The S4 RNA-binding domain of tyrosine–tRNA ligase from Onion yellows phytoplasma poses a mixed chemical problem. Its surface offers a strand edge with free backbone groups, exposed hydrophobic side chains and several lysines. A binder must cover the greasy parts without stranding polar groups away from water.

Target sequence: ILLVDALVQTKLATSKSEAREFIKDNTIKLFNQKIKSLDFAITKKNTLFDKYVLLKKGKKNNALIVF

The starting design is a 92-residue minibinder: SAYRAYNLTGGELPPPPPIEPNVAELAGKLQDADNDQRRIMIRLGAPNFSRKQLREVLKRLSPKVAREVGRLAGLSAKDIKEAKAESAAAAQ

Co-folded model of the target and the binder:
Amino acid sequence: ILLVDALVQTKLATSKSEAREFIKDNTIKLFNQKIKSLDFAITKKNTLFDKYVLLKKGKKNNALIVF
Amino acid sequence: SAYRAYNLTGGELPPPPPIEPNVAELAGKLQDADNDQRRIMIRLGAPNFSRKQLREVLKRLSPKVAREVGRLAGLSAKDIKEAKAESAAAAQ
Repeated sequence: ILLVDALVQTKLATSKSEAREFIKDNTIKLFNQKIKSLDFAITKKNTLFDKYVLLKKGKKNNALIVF
Repeated sequence: SAYRAYNLTGGELPPPPPIEPNVAELAGKLQDADNDQRRIMIRLGAPNFSRKQLREVLKRLSPKVAREVGRLAGLSAKDIKEAKAESAAAAQ
């Protein structure tokens, strides 16, 4: 799954274009790591318990992907 | 792969499915997290960890983080104090 797509599906972003802008602005974290790569792909290496991925936009907006 | 996506702003967490506990993995993620993330990760993971396993997680954390995580996981003040003491001894 691409980070851009995950941001839209979790509703942290309203569009892929907005998602790319958020990434460029350093407002997106995977767990607590800022992600700057527009083509970042979330894989099992990025999970907790092979199940959970935690995304954050800014300081208050959390989202969860569950495999 | 199939996955489900949740927005957690003002929303409820999904029911935690069964997971395989991994002390080192959880401790590493908790050490690096902010407090909102710690709360979420504990709520999702802790029901699958034994009290002994949670104490082992605390032993891998810095003292300040261990206090907060212990509080979030519902561990007693005694459990938190003992884990911090064991961590300090191991660091010597």

Every complex here is a computed model, and every outcome a prediction rather than a measurement. Each step tests binder mutations against the incumbent, the best design so far.

## Step 1: Strand and first helix

The mutations are Ser1→Phe, Ala5→Met, Leu8→Thr and Lys29→Phe. Ser1 has no steady partner. Ala5 touches target Gln9 and Thr10, Leu8 covers target Asn62, Ala63 and Leu64, and Lys29 rests on target Phe31 and Leu48.

Following these mutations, the binder is predicted to bind much more weakly. Met5 and Phe29 reach more of the target, but Thr8 abandons Ala63 and Leu64, and binder Tyr3 loses some packing. Lost hydrophobic cover and crowding by methionine are both plausible causes.

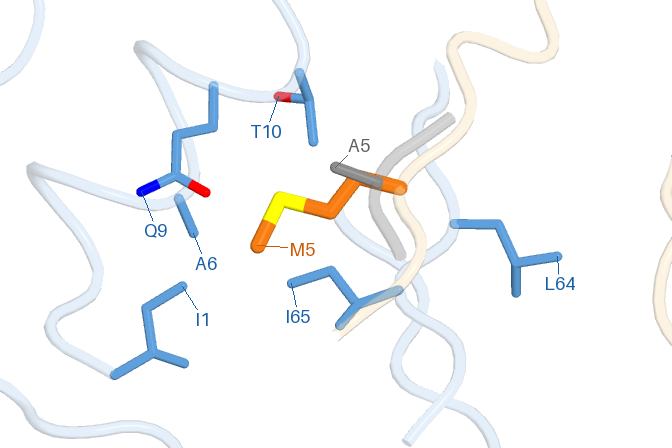
Ala5→Met near target Ile1, Ala6, Gln9, Thr10 and Ile65, with the old side chain gray, the new one orange and the target's residues blue. Here and below, any dashes link polar atoms that lie close in one sampled model; the text follows the consensus of the predictions, so the two can differ.

## Step 2: Charges at 4 and 17

Arg4→Glu alters a residue whose backbone pairs with target Val66, and Pro17→Lys one that lies against target Lys51 and Tyr52.

Should both be adopted, the target is expected to be held more tightly, so this becomes the incumbent. Glu4 keeps the pairing. Lys17 packs on target Lys51 and Val66 and forms a backbone hydrogen bond with Tyr52, perhaps because it has the amide hydrogen that proline lacks. Glutamate may also suit this lysine-rich target.

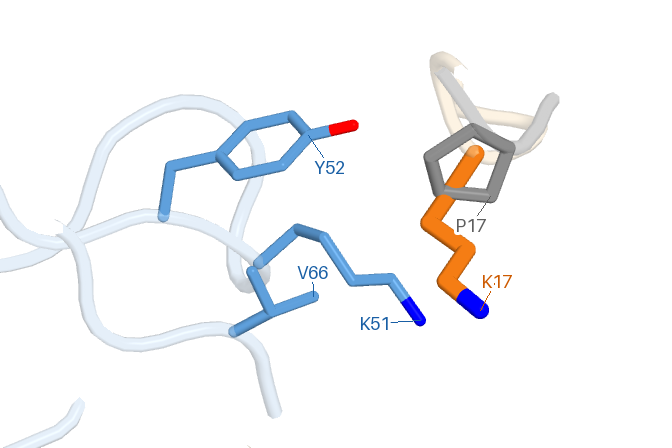
Pro17→Lys beside target Lys51, Tyr52 and Val66.

## Step 3: Loop and second helix

Lys17→Arg revisits that position, alongside Glu20→Lys, Gly45→Val and Ser87→Val. Glu20 and Gly45 only graze target Phe49, and Ser87 has no lasting contact.

The variant behaves in the model as an improved binder, and all four mutations carry forward. Arg17 retains the lysine's contacts and adds packing on target Tyr52. Val45 meets target Phe49 and Tyr52, as binder Asn22 also settles on Phe49. Better coverage of these rings probably helps, though the credit cannot be divided.

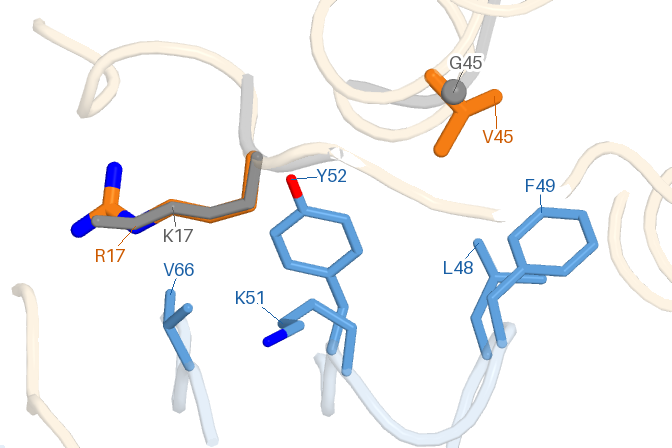
Lys17→Arg and Gly45→Val among target Leu48, Phe49, Lys51, Tyr52 and Val66.

## Step 4: Positions 26 and 36

Leu26→Ala shortens a side chain touching target Phe49, and Asp36→Trp replaces a salt-bridge partner of target Lys56.

For this pair, the prediction is far looser binding. Ala26 still touches Phe49, but Trp36 trades the salt bridge for packing on target Asn62, and binder Ile40 loses target Leu54 and Asn62. The indole may disturb its neighbors while leaving the lysine less well compensated.

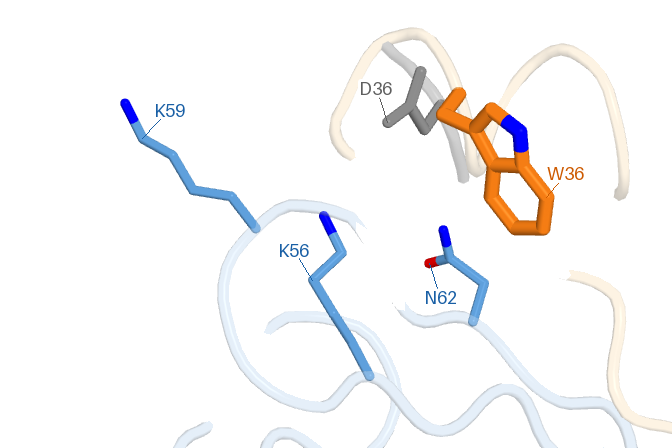
Asp36→Trp near target Lys56, Lys59 and Asn62.

## Step 5: The later helices

Gln53→Glu and Ala89→Lys change residues with no steady target contact.

With these in place, the binder is predicted to bind about as strongly as before, and the incumbent stays. Neither new side chain engages the target, which likely explains the indifference.

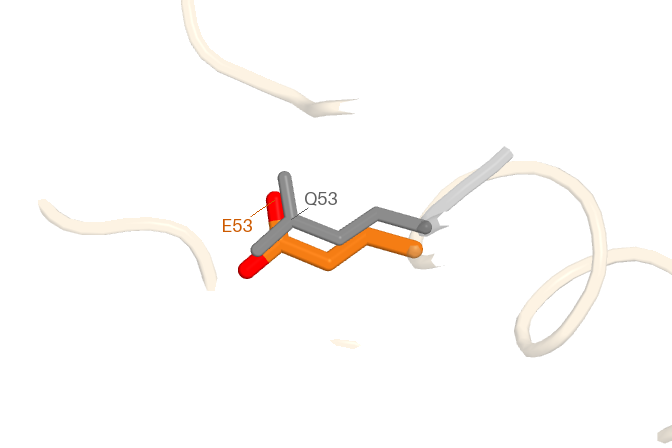
Gln53→Glu, with no target residue close enough to draw.

## Step 6: Positions 8 and 45

Leu8→Phe enlarges the residue over target Asn62, Ala63 and Leu64. Val45→Ser puts a hydroxyl where valine meets target Phe49 and Tyr52.

If they are adopted, the predicted hold on the target is much weaker. Phe8 keeps leucine's partners, whereas Ser45 merely brushes target Leu48 and Phe49. Uncovering the aromatic rings is the visible cost, although phenylalanine may also fit poorly.

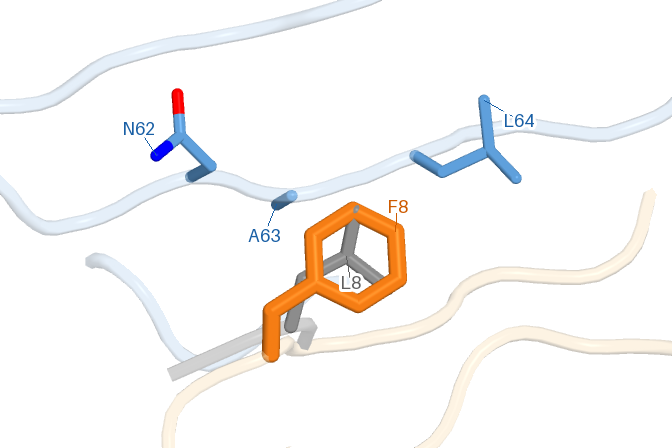
Leu8→Phe against target Asn62, Ala63 and Leu64.

## Step 7: Branched side chains

Asn7→Val replaces an amide bonded to the backbone of target Thr10, while Val45→Ile adds a carbon beside target Phe49 and Tyr52.

This variant models as a severely compromised binder. Val7 touches target Lys11 but cannot supply the hydrogen bond. Ile45 keeps both rings and adds target Leu48, so suspicion falls on position 7, without excluding crowding at 45.

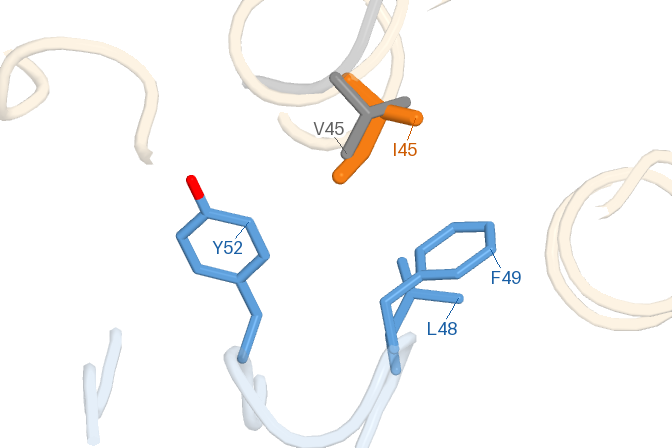
Val45→Ile beside target Leu48, Phe49 and Tyr52.

## Step 8: Rings and a proline

Tyr3→Phe, Tyr6→Trp, Asp34→Pro and Leu44→Tyr arrive together. Tyr3 hydrogen-bonds to target Gln9 and packs on Ile1, Ile65 and Phe67. Tyr6 touches target Val66, Asp34 pairs with target Lys56, and Leu44 covers target Tyr52 and Leu64.

Here the computed result is much looser binding. Phe3 loses the hydrogen bond, Trp6 its packing and Pro34 the salt bridge. Tyr44 gains a backbone hydrogen bond with Tyr52, which apparently cannot offset these losses.

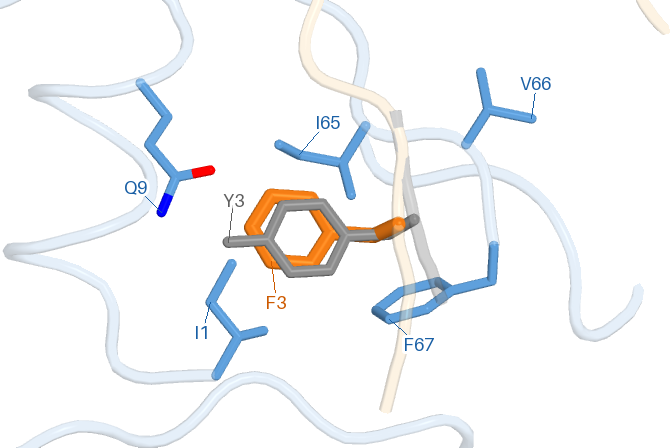
Tyr3→Phe among target Ile1, Gln9, Ile65, Val66 and Phe67.

## Step 9: Nonpolar contacts

The mutations are Pro14→Lys, Leu26→Phe, Leu44→Met and Phe49→Leu. Pro14 touches target Leu64, Leu44 spans target Tyr52 and Leu64, and binder Leu26 and Phe49 both meet the target's own Phe49.

After these changes, predicted binding is far weaker. Met44 keeps its partners and Phe26 adds target Leu48, but Lys14 and Leu49 disengage, and binder Arg17 stops packing on Tyr52. The hydrophobic patch probably ends up less enclosed.

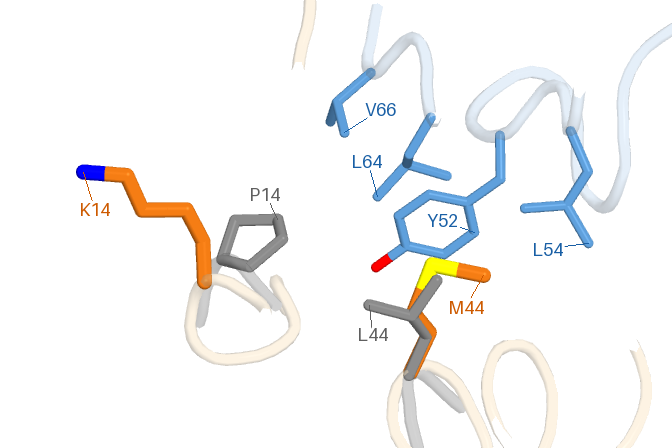
Leu44→Met and Pro14→Lys near target Tyr52, Leu54, Leu64 and Val66.

## Step 10: Positions 4 and 44

Glu4→Met removes a charge from the residue paired with target Val66. Leu44→Phe brings a ring to target Tyr52 and Leu64.

Should these be adopted, the target is expected to be held more weakly. Both positions keep their contacts, yet binder Pro14 leaves Leu64 and Arg17 no longer packs on Tyr52. The ring may push that loop aside, and the missing charge may also matter.

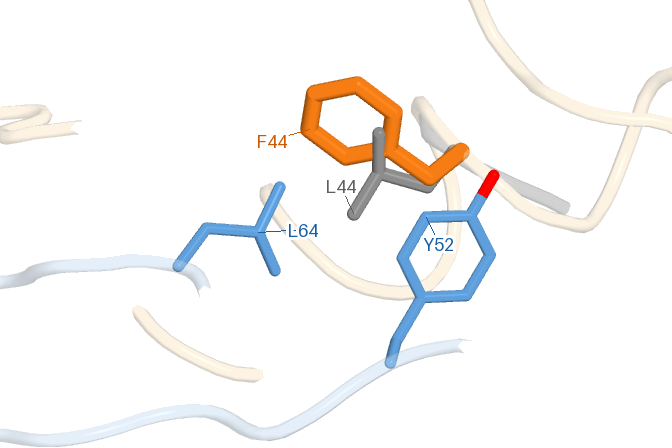
Leu44→Phe against target Tyr52 and Leu64.

## Step 11: Acidic side chains

Glu25→Asp shortens a residue that packs on target Leu48 and Phe49 and hydrogen-bonds to the latter's backbone. Gln53→Glu returns, away from the interface.

The variant is modeled as a much poorer binder. Asp25 loses the bond and only skims the loop, though binder Lys29 gains a bond to the backbone of target Thr47. Because Glu53 appears harmless in step 5, the likely cause is aspartate's shorter reach.

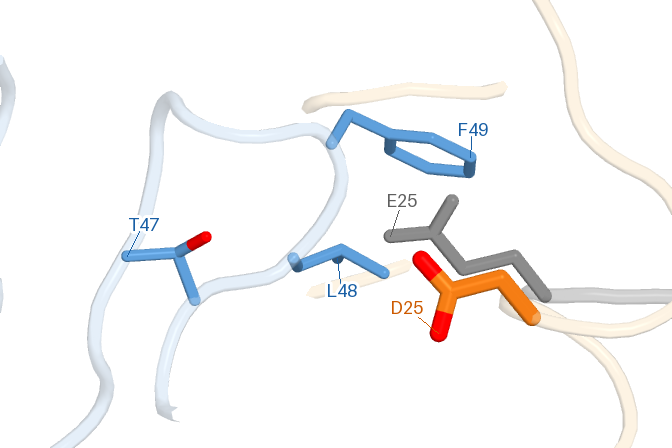
Glu25→Asp beside target Thr47, Leu48 and Phe49.

## Step 12: The strand's end

Leu8→Trp changes the cover over target Asn62, Ala63 and Leu64, and Thr9→Asn changes a hydrogen-bond partner of target Asn61.

For this combination, the forecast is far looser binding. Trp8 keeps its backbone pairing but packs only on Asn62, and Asn9 loses the bond. Like threonine earlier, tryptophan leaves Ala63 and Leu64, suggesting that shape matters more than size.

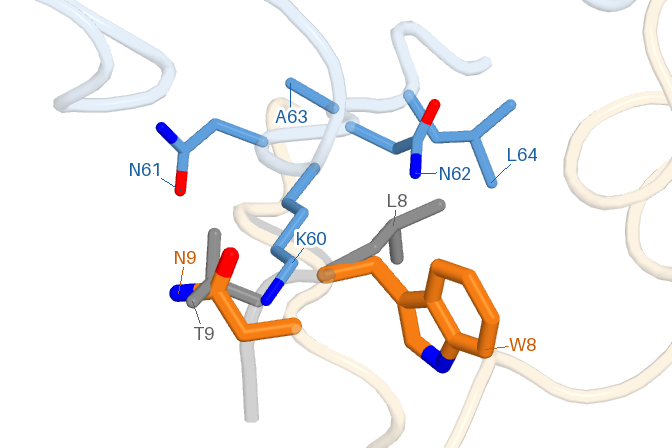
Leu8→Trp and Thr9→Asn along target Lys60 through Leu64.

## Step 13: Along the second helix

Ile40→Leu alters the contact with target Leu54 and Asn62, and Leu44→Tyr the one with target Tyr52 and Leu64.

Following both, the binder is predicted to bind more weakly. The partners persist, and binder Thr9 even gains hydrogen bonds, but binder Pro14 loses Leu64. That loss accompanies every aromatic tried at 44, hinting at crowding.

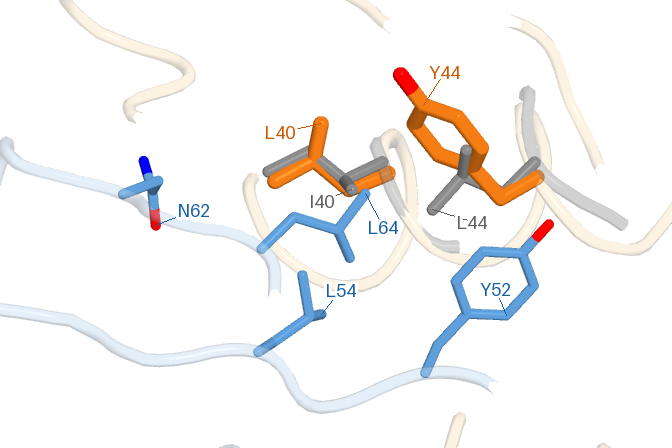
Leu44→Tyr and Ile40→Leu against target Tyr52, Leu54, Asn62 and Leu64.

## Step 14: Near and far

Gln37→Thr and Leu44→Val come with Leu72→Lys and Lys78→Glu, both outside the interface. Gln37 bonds to the backbone of target Phe31 and packs on Phe31, Asn32, Leu54 and Lys56. Leu44 spans target Tyr52 and Leu64.

Were these adopted, the modeled grip would be much weaker. Thr37 retains only Leu54 and Val44 only Tyr52. Both seem too short, and Lys72 might additionally unsettle the binder's fold.

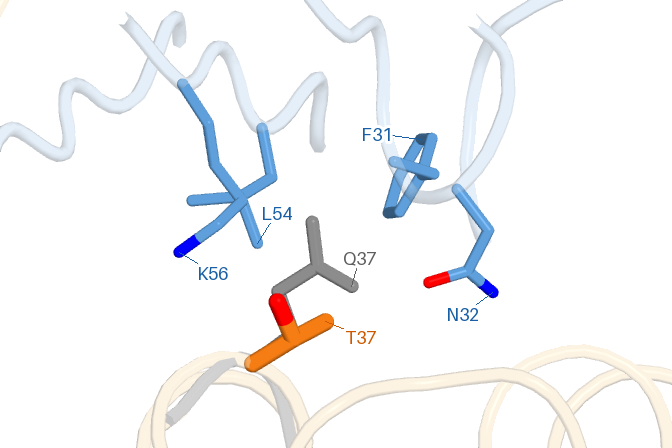
Gln37→Thr near target Phe31, Asn32, Leu54 and Lys56.

## Step 15: Across the interface

Tyr3→Asp, Ile19→Leu, Gln37→Lys and Ile40→Leu are combined. Tyr3 sits by target Gln9 and Ile65, Ile19 on target Phe49 and Lys51, Gln37 between target Phe31 and Lys56, and Ile40 on target Leu54 and Asn62.

The variant is predicted to be a badly compromised binder. It cannot be placed reliably on the target, so its contacts are unknown. Aspartate in a greasy spot and lysine beside Lys56 are reasonable suspects.

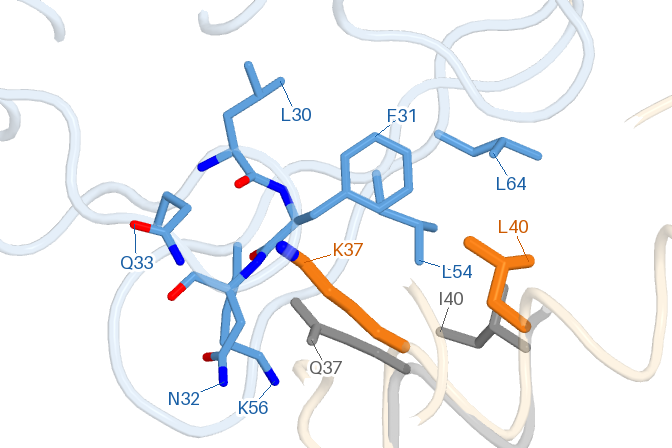
Gln37→Lys and Ile40→Leu, laid onto the incumbent's pose, near target Phe31, Asn32, Leu54, Lys56 and Leu64.

## Step 16: Around the helices

The mutations are Asn22→Glu, Glu25→Leu, Lys29→Ile and Gln37→Tyr. Asn22 touches target Phe49 and Glu25 bonds to its backbone, while Lys29 and Gln37 both meet target Phe31.

For this set, computed binding is much looser. Ile29 adds packing on Phe49 and Tyr37 preserves the bond to Phe31, but Glu22 nearly disengages and Leu25 cannot hydrogen-bond through its side chain. As in step 11, that missing bond may be costly.

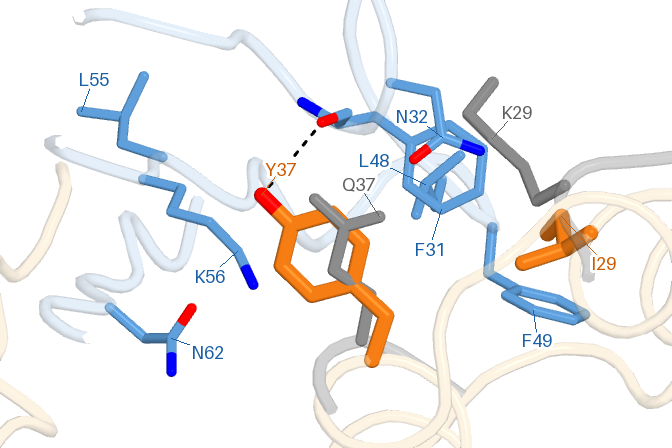
Gln37→Tyr and Lys29→Ile among target Phe31, Asn32, Leu48, Phe49 and Lys56.

## What the target wants

The best design comes from step 3 and carries Arg4→Glu, Pro17→Arg, Glu20→Lys, Gly45→Val and Ser87→Val. It is predicted to bind far better than the start, with a confidently modeled interface.

Final sequence: SAYEAYNLTGGELPPPRPIKPNVAELAGKLQDADNDQRRIMIRLVAPNFSRKQLREVLKRLSPKVAREVGRLAGLSAKDIKEAKAEVAAAAQ

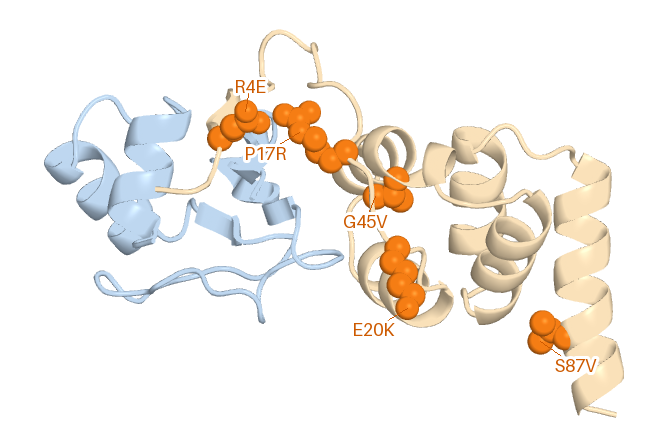
The final complex, with the target pale blue, the binder pale orange and side chains that differ from the start as orange spheres.

The predictions favor a strand that pairs binder positions 4, 6 and 8 with target Val66, Leu64 and Asn62, supported by hydrogen bonds from binder Tyr3, Asn7 and Thr9. They favor moderate aliphatic side chains at 8, 40, 44 and 45 over the patch around target Phe49, Tyr52, Leu54 and Leu64, edged by binder Pro14, Arg17 and Phe49. Binder Glu25 and Gln37 have the length to reach target backbone, and Asp34 and Asp36 complement target Lys56.

The models disfavor rings at 8 or 44, shorter side chains at 25 or 37, and trading hydrogen bonds or salt bridges for extra bulk. Since the mutations come in groups, each single-position preference remains an inference.